Target, a Cyanovirin-N domain-containing protein from Pyricularia (possibly one domain of it): MQFKTIVVSLGLFALHASATRYCQVELHADGGMGWIKLQDAILVRPGRAGKFLTDEYTVNLRTDSACNIKGKTLEGRFDYEDWKLTSIMVDV

Starting design, a 93-residue minibinder: NSSNEVEVTREDDDFTLTLIVSVGEPVRILVDGEEVTGEYVREIEEKNREYFERLRRLLRQGRVEEVRRPIRKFLKVIRIYIREYLRALRERQ

Predicted structure:
Amino acid sequence: MQFKTIVVSLGLFALHASATRYCQVELHADGGMGWIKLQDAILVRPGRAGKFLTDEYTVNLRTDSACNIKGKTLEGRFDYEDWKLTSIMVDV
Amino acid sequence: NSSNEVEVTREDDDFTLTLIVSVGEPVRILVDGEEVTGEYVREIEEKNREYFERLRRLLRQGRVEEVRRPIRKFLKVIRIYIREYLRALRERQ
Repeated sequence: MQFKTIVVSLGLFALHASATRYCQVELHADGGMGWIKLQDAILVRPGRAGKFLTDEYTVNLRTDSACNIKGKTLEGRFDYEDWKLTSIMVDV
Repeated sequence: NSSNEVEVTREDDDFTLTLIVSVGEPVRILVDGEEVTGEYVREIEEKNREYFERLRRLLRQGRVEEVRRPIRKFLKVIRIYIREYLRALRERQ
């Protein structure tokens, strides 16, 4: 038994010699001694929307072409006082 | 002789969580007194490697009282992991 997140669904793309760019987005909450990752990271295409979805909550987000977080919304049961999204550009 | 170990419990409406951390032993998590499987605990540790490295460093230094409050906050945060774990257990039945 384990956490299961679909990290990447790249099987249908033809990969050439060049990599494909994604935004690796993480959701964190303050754990008192550092940030705690609430779920596995997701990969979001630059400039596109993504989401963290659980039975308890949904965090919607949008990235720009540089993988900056442009907007976010929160729905559901989410009672963490301090939380953040991080995003870095990665080549897959 | 005695281990550098800390045990912290947090109760809420859904369940009671206990975290047991010692310097020389694997982390243990109890939900309502029942042990979470070691495989699942190791996944939680791996996702939060830096957190547990800091925690264990403080324990090695004998600074146990400094980690109790952060652990209580950690237990609040990981409730999402525990709910997922319990859901997966129910699906086996």

The site comprised the target's Asp30 to Asp40, Thr54 to Tyr57, and Arg77, Asp79 and Tyr80. It mixed glycine-rich backbone, hydrophobic side chains and acidic patches, and the binder met it mainly with its second and third helices. All structures and outcomes here were computed, and none was measured.

In the first step, changing the binder's arginine 79 to histidine left predicted affinity about level. Arg79, on the third helix, had formed a salt bridge with the target's Asp79 while lying near the like-charged Arg77. Histidine only grazed the target's Glu56, and the binder shifted, gaining packing on Leu38 and Met33 but losing a hydrogen bond to the Lys37 backbone. Gains and losses may have cancelled, and the starting design remained the running best.

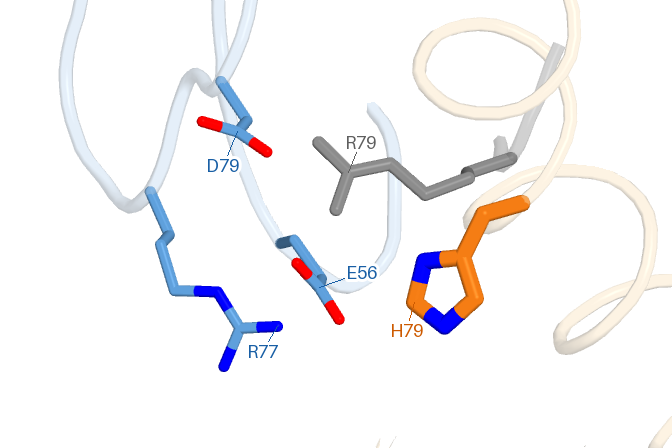
Arginine 79 to histidine near Glu56, Arg77 and Asp79, with the old side chain gray, the new one orange and target residues blue. Only one of the repeated predictions is pictured each time, with dashes for its possible hydrogen bonds; the description keeps to bonds found in a majority of the models.

With phenylalanine 74 to arginine, isoleucine 80 to methionine, glutamate 84 to phenylalanine and arginine 87 to leucine, the binder was predicted to hold the target far less firmly. On this third helix, Phe74 had rested on the target's Ile36, Ile80 on Tyr57, and Arg87 had paired with Asp55, while Glu84 had no lasting contact. The variant had no dependable placement. A charge against Ile36 or the loss of Arg87's charge could have hurt, but neither was tested alone.

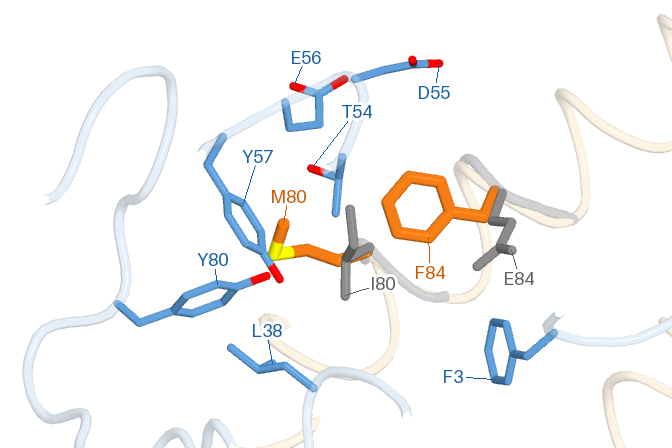
Isoleucine 80 to methionine and glutamate 84 to phenylalanine, overlaid on the earlier pose near the target's Asp55, Glu56 and Tyr57.

For valine 77 to threonine, predicted binding went down, and the binding position became uncertain. Val77 had nestled against the target's Ala29, Ile36 and Tyr80. Threonine has nearly the same shape but swaps a methyl for a hydroxyl, which probably suited these nonpolar neighbours poorly.

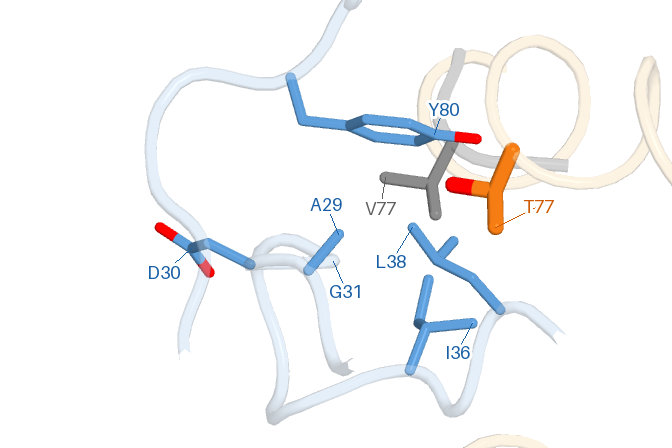
Valine 77 to threonine among the target's Ala29, Ile36 and Tyr80.

When the binder's loop took asparagine 48 to aspartate, predicted affinity rose. Aspartate kept asparagine's contact with the target's Ile36 and added a hydrogen bond to the Lys37 backbone. A carboxylate is a good acceptor for a backbone NH, which may explain the gain. This became the running best.

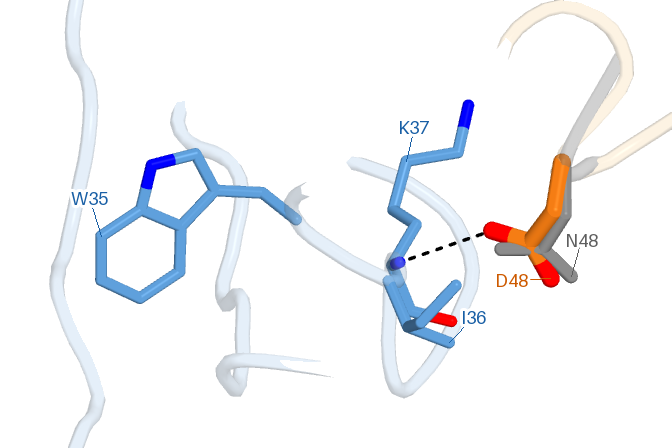
Asparagine 48 to aspartate beside the target's Trp35, Ile36 and Lys37.

With arginine 79 to phenylalanine, the modelled hold on the target was far weaker, and no reliable complex emerged. Losing the salt bridge to the target's Asp79 seemed an incomplete explanation, since histidine had lost it harmlessly in the starting design. A larger, nonpolar ring may have fitted badly among these charged residues.

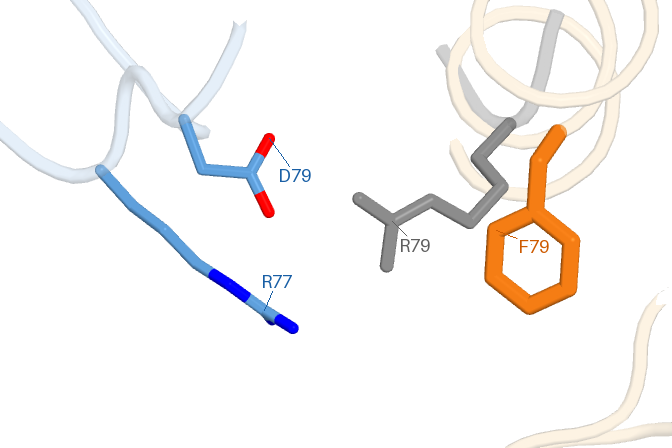
Arginine 79 to phenylalanine, overlaid on the earlier pose near the target's Arg77 and Asp79.

For arginine 79 to tyrosine, predicted binding fell sharply, again without a settled placement. The hydroxyl evidently did not make a six-membered ring acceptable beside the target's Arg77 and Asp79, so Arg79 stayed.

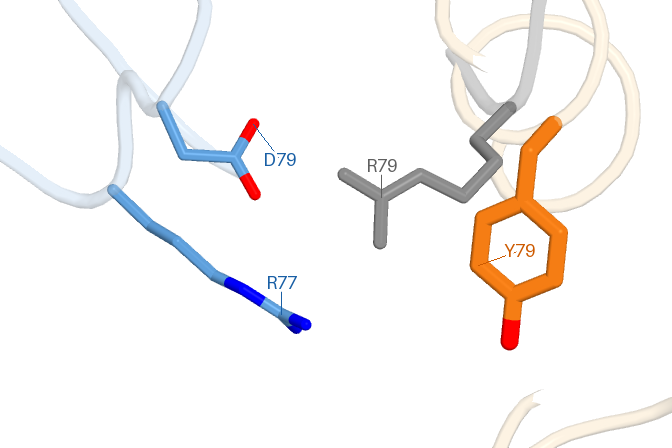
Arginine 79 to tyrosine, overlaid on the earlier pose near the target's Arg77 and Asp79.

When aspartate 48 to asparagine, tyrosine 51 to phenylalanine, valine 67 to leucine and proline 70 to alanine went in together, predicted affinity dropped steeply and the pose was unresolved. The set undid the gain at 48 and removed the hydroxyl of Tyr51, a second-helix residue hydrogen-bonded to the target's Gly31 backbone. It also reshaped two third-helix residues touching Met33. The cost could not be assigned to any one substitution.

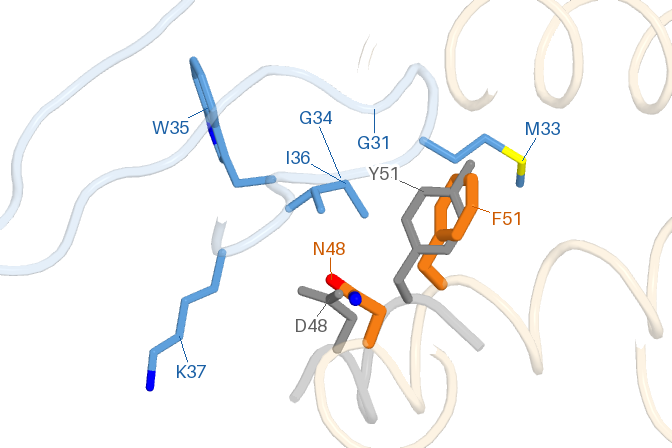
Tyrosine 51 to phenylalanine and aspartate 48 to asparagine along the target's Gly31, Met33, Ile36 and Lys37.

With aspartate 48 to tyrosine, tyrosine 51 to lysine, phenylalanine 52 to leucine and proline 70 to leucine, the binder was predicted to hold far less firmly and could not be placed with confidence. Phe52 had made no regular target contact, but the other three had lined the stretch from Gly31 to Lys37. Losing both Asp48's carboxylate and Tyr51's ring was a plausible cause, though unproven.

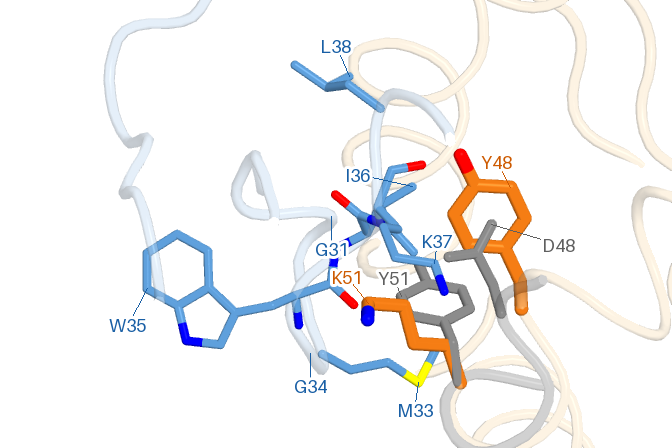
Tyrosine 51 to lysine and aspartate 48 to tyrosine, overlaid on the earlier pose near the target's Gly31, Met33, Ile36 and Lys37.

For proline 70 to leucine alone, predicted binding went far down, leaving no trustworthy pose. Proline had sat against the target's Gly32 and Met33, and its compact ring may have provided a close fit or a local helix shape that leucine could not. This substitution could have sufficed to sink the previous step, though that did not clear its companions.

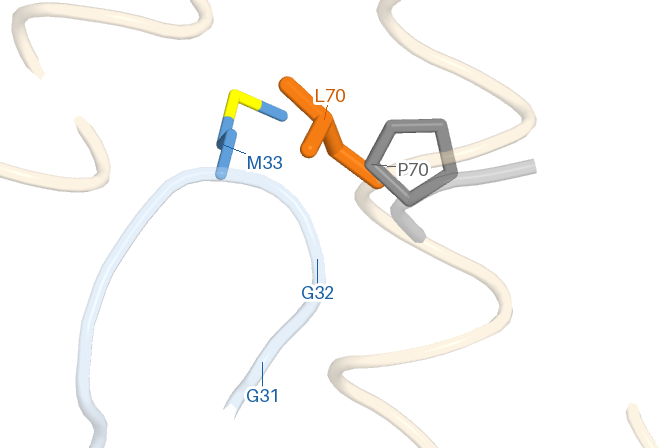
Proline 70 to leucine, overlaid on the earlier pose near the target's Gly31, Gly32 and Met33.

When the third helix took tyrosine 81 to tryptophan, predicted affinity increased. Both rings lay on the target's Ile36 and Leu38, but the backbone hydrogen bond moved from Lys37 to Leu38. The indole probably combined broader nonpolar cover with a well-placed NH donor. Elsewhere the binder's Leu58 gained contact with Met33, while its Lys47 lost a salt bridge to Asp40 and its Lys73 stopped packing against Asp30. Trp81 joined the running best.

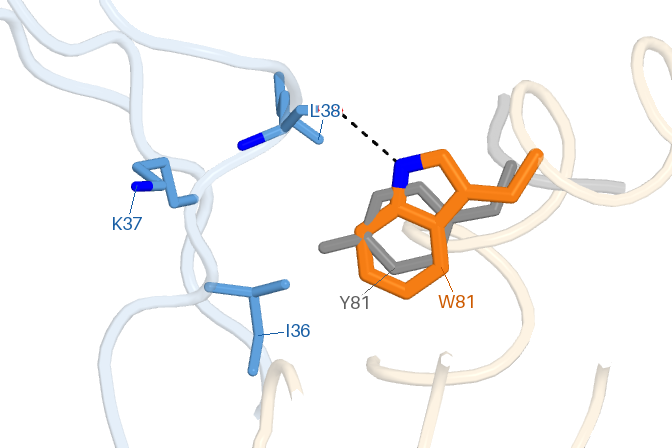
Tyrosine 81 to tryptophan beside the target's Ile36, Lys37 and Leu38.

With tyrosine 51 to leucine, the predicted hold was much weaker and the placement unreliable. Tyrosine had spread over the target's Gly31, Met33 and Ile36 and bonded to the Gly31 backbone. Leucine offers neither a flat face nor a hydroxyl. Every replacement at 51 lacked that hydroxyl and fared badly, although only this one was tested alone.

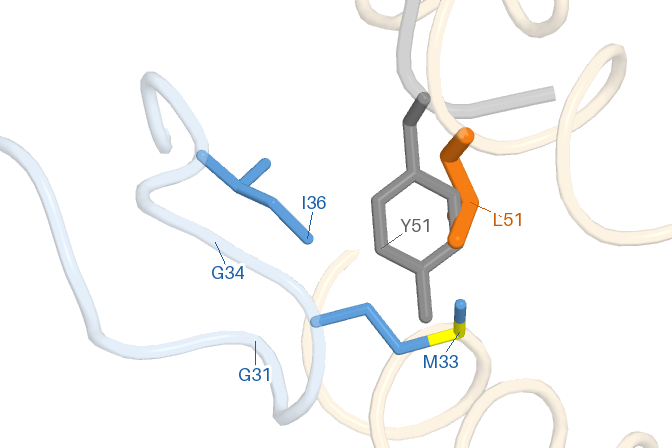
Tyrosine 51 to leucine near the target's Gly31, Met33, Gly34 and Ile36.

For glycine 24 to aspartate, lysine 47 to arginine, arginine 54 to lysine and lysine 73 to glutamine, predicted binding went up. Loop position 24 made no steady contact either way. On the first helix, Arg47 reached the target's Lys37 and Gln39 and formed a salt bridge with Asp40, where lysine had held no steady contact. Lys54 stayed on Met33 without arginine's backbone hydrogen bond. Gln73 gave up the Asp30 salt bridge and Gly32 contact, kept Gly31, and bonded through its backbone to Tyr80. The pose shifted, bringing the binder's Asp48 onto Lys37 and drawing Val77 and Trp81 off Ile36. All four substitutions were carried forward, with the credit undivided.

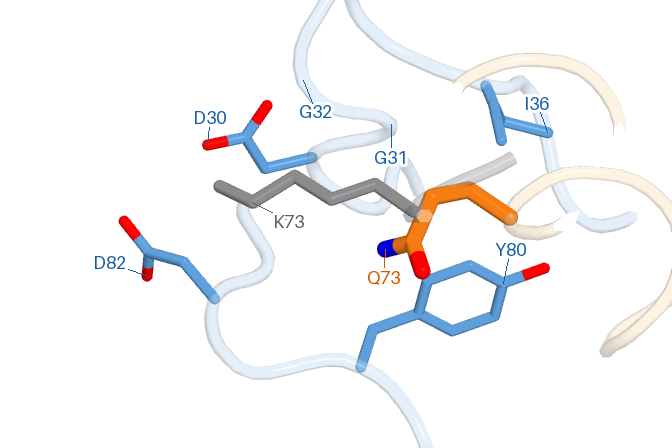
Lysine 73 to glutamine near the target's Asp30, Gly31, Gly32 and Tyr80.

When the end of the third helix took arginine 92 to leucine, predicted affinity fell. Neither residue held a steady contact with the target, so the contacts did not explain the loss.

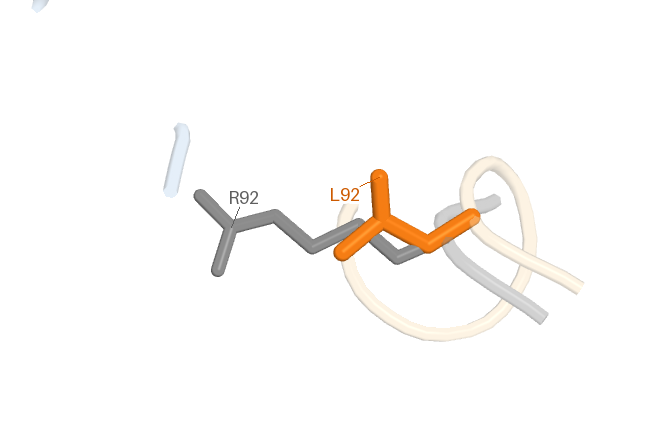
Arginine 92 to leucine, with no target residue close enough to draw.

With arginine 47 to glutamate, aspartate 48 to tyrosine, arginine 79 to aspartate and isoleucine 80 to leucine, the binder was predicted to hold far more weakly, in no definite position. The new acids replaced arginines that had paired with the target's Asp40, Glu56 and Asp79, so repulsion was likely. Asp48's bond to Lys37 and Ile80's fit against Thr54, Glu56 and Tyr57 were also at stake, leaving the cause unresolved.

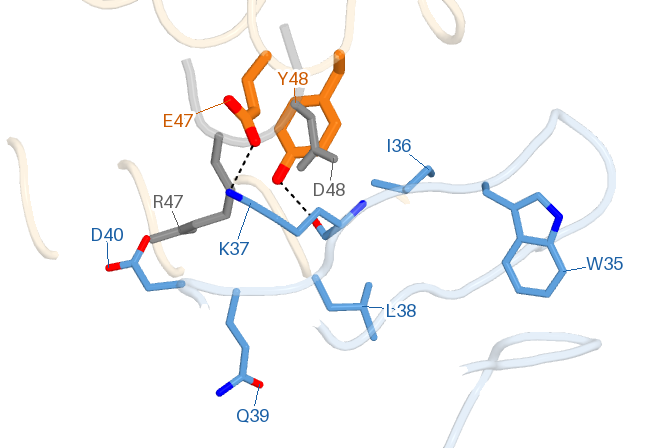
Aspartate 48 to tyrosine and arginine 47 to glutamate near the target's Ile36, Lys37, Gln39 and Asp40.

For arginine 47 to tyrosine, predicted binding dropped a long way and the complex was poorly defined. A ring might have covered the target's Lys37 and Gln39, but it could not replace the salt bridge to Asp40.

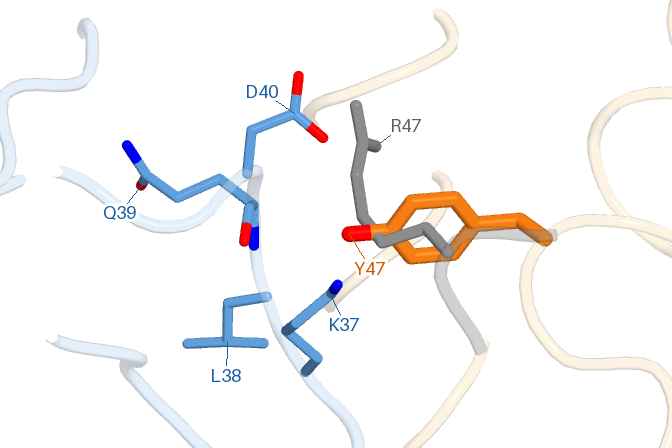
Arginine 47 to tyrosine near the target's Lys37, Gln39 and Asp40.

When arginine 47 to asparagine was tried, predicted affinity also fell steeply, with no credible pose. Asparagine is polar but short and neutral. Together, the replacements suggested that this position needed a positive charge within reach of the target's Asp40.

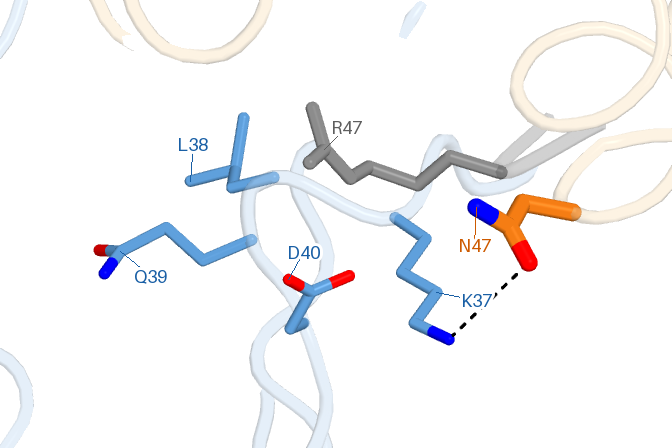
Arginine 47 to asparagine near the target's Lys37, Gln39 and Asp40.

With isoleucine 78 to leucine, the binder was predicted to hold the target more firmly. Neither residue made steady target contact, but the binder's Glu84 gained a hydrogen bond to the target's Asp55 backbone. Leucine favors helices more than isoleucine does and may have adjusted the third helix indirectly. The substitution was kept.

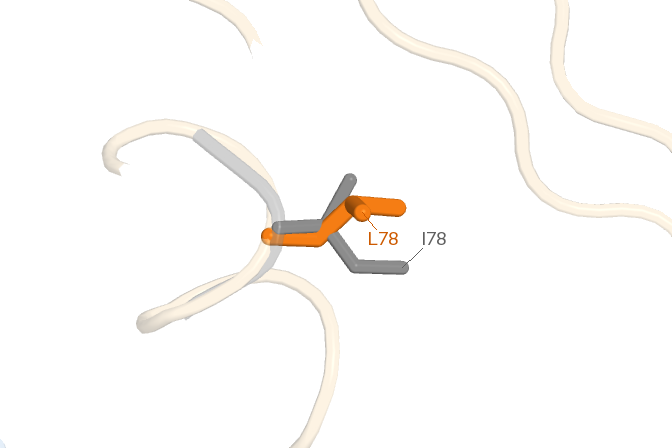
Isoleucine 78 to leucine, with no target residue close enough to draw.

That design was the best overall, with a confidently modelled interface and far better predicted binding than the start. It carried Asp24, Arg47, Asp48, Lys54, Gln73, Leu78 and Trp81.

Final sequence: NSSNEVEVTREDDDFTLTLIVSVDEPVRILVDGEEVTGEYVREIEERDREYFEKLRRLLRQGRVEEVRRPIRQFLKVLRIWIREYLRALRERQ

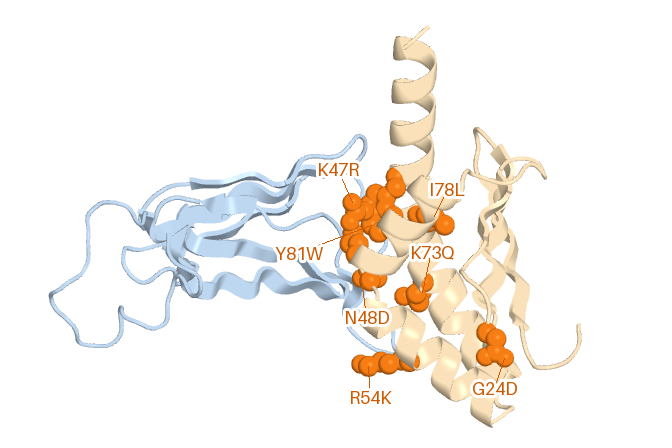
The final complex, with the target pale blue, the binder pale orange and side chains that differ from the start as orange spheres.

The predictions favored a binder that paired nonpolar packing with hydrogen bonds to the target's backbone: tyrosine at 51 for Gly31, aspartate at 48 for Lys37 and tryptophan at 81 for Leu38. They favored compact proline at 70 against Met33, nonpolar valine at 77 against Leu38 and Tyr80, and arginine at 47 facing Asp40. The binder's Lys54, Leu55 and Leu58 also covered Met33, Phe74 met Ile36, Ile80 met Tyr57, and Arg79, Arg83 and Arg87 faced the target's acids, though most of these were never varied alone. Away from the interface, leucine was preferred at 78 and arginine at 92. The changes to avoid, by these predictions, were tyrosine or asparagine at 47, leucine at 51 or 70, threonine at 77, and phenylalanine or tyrosine at 79.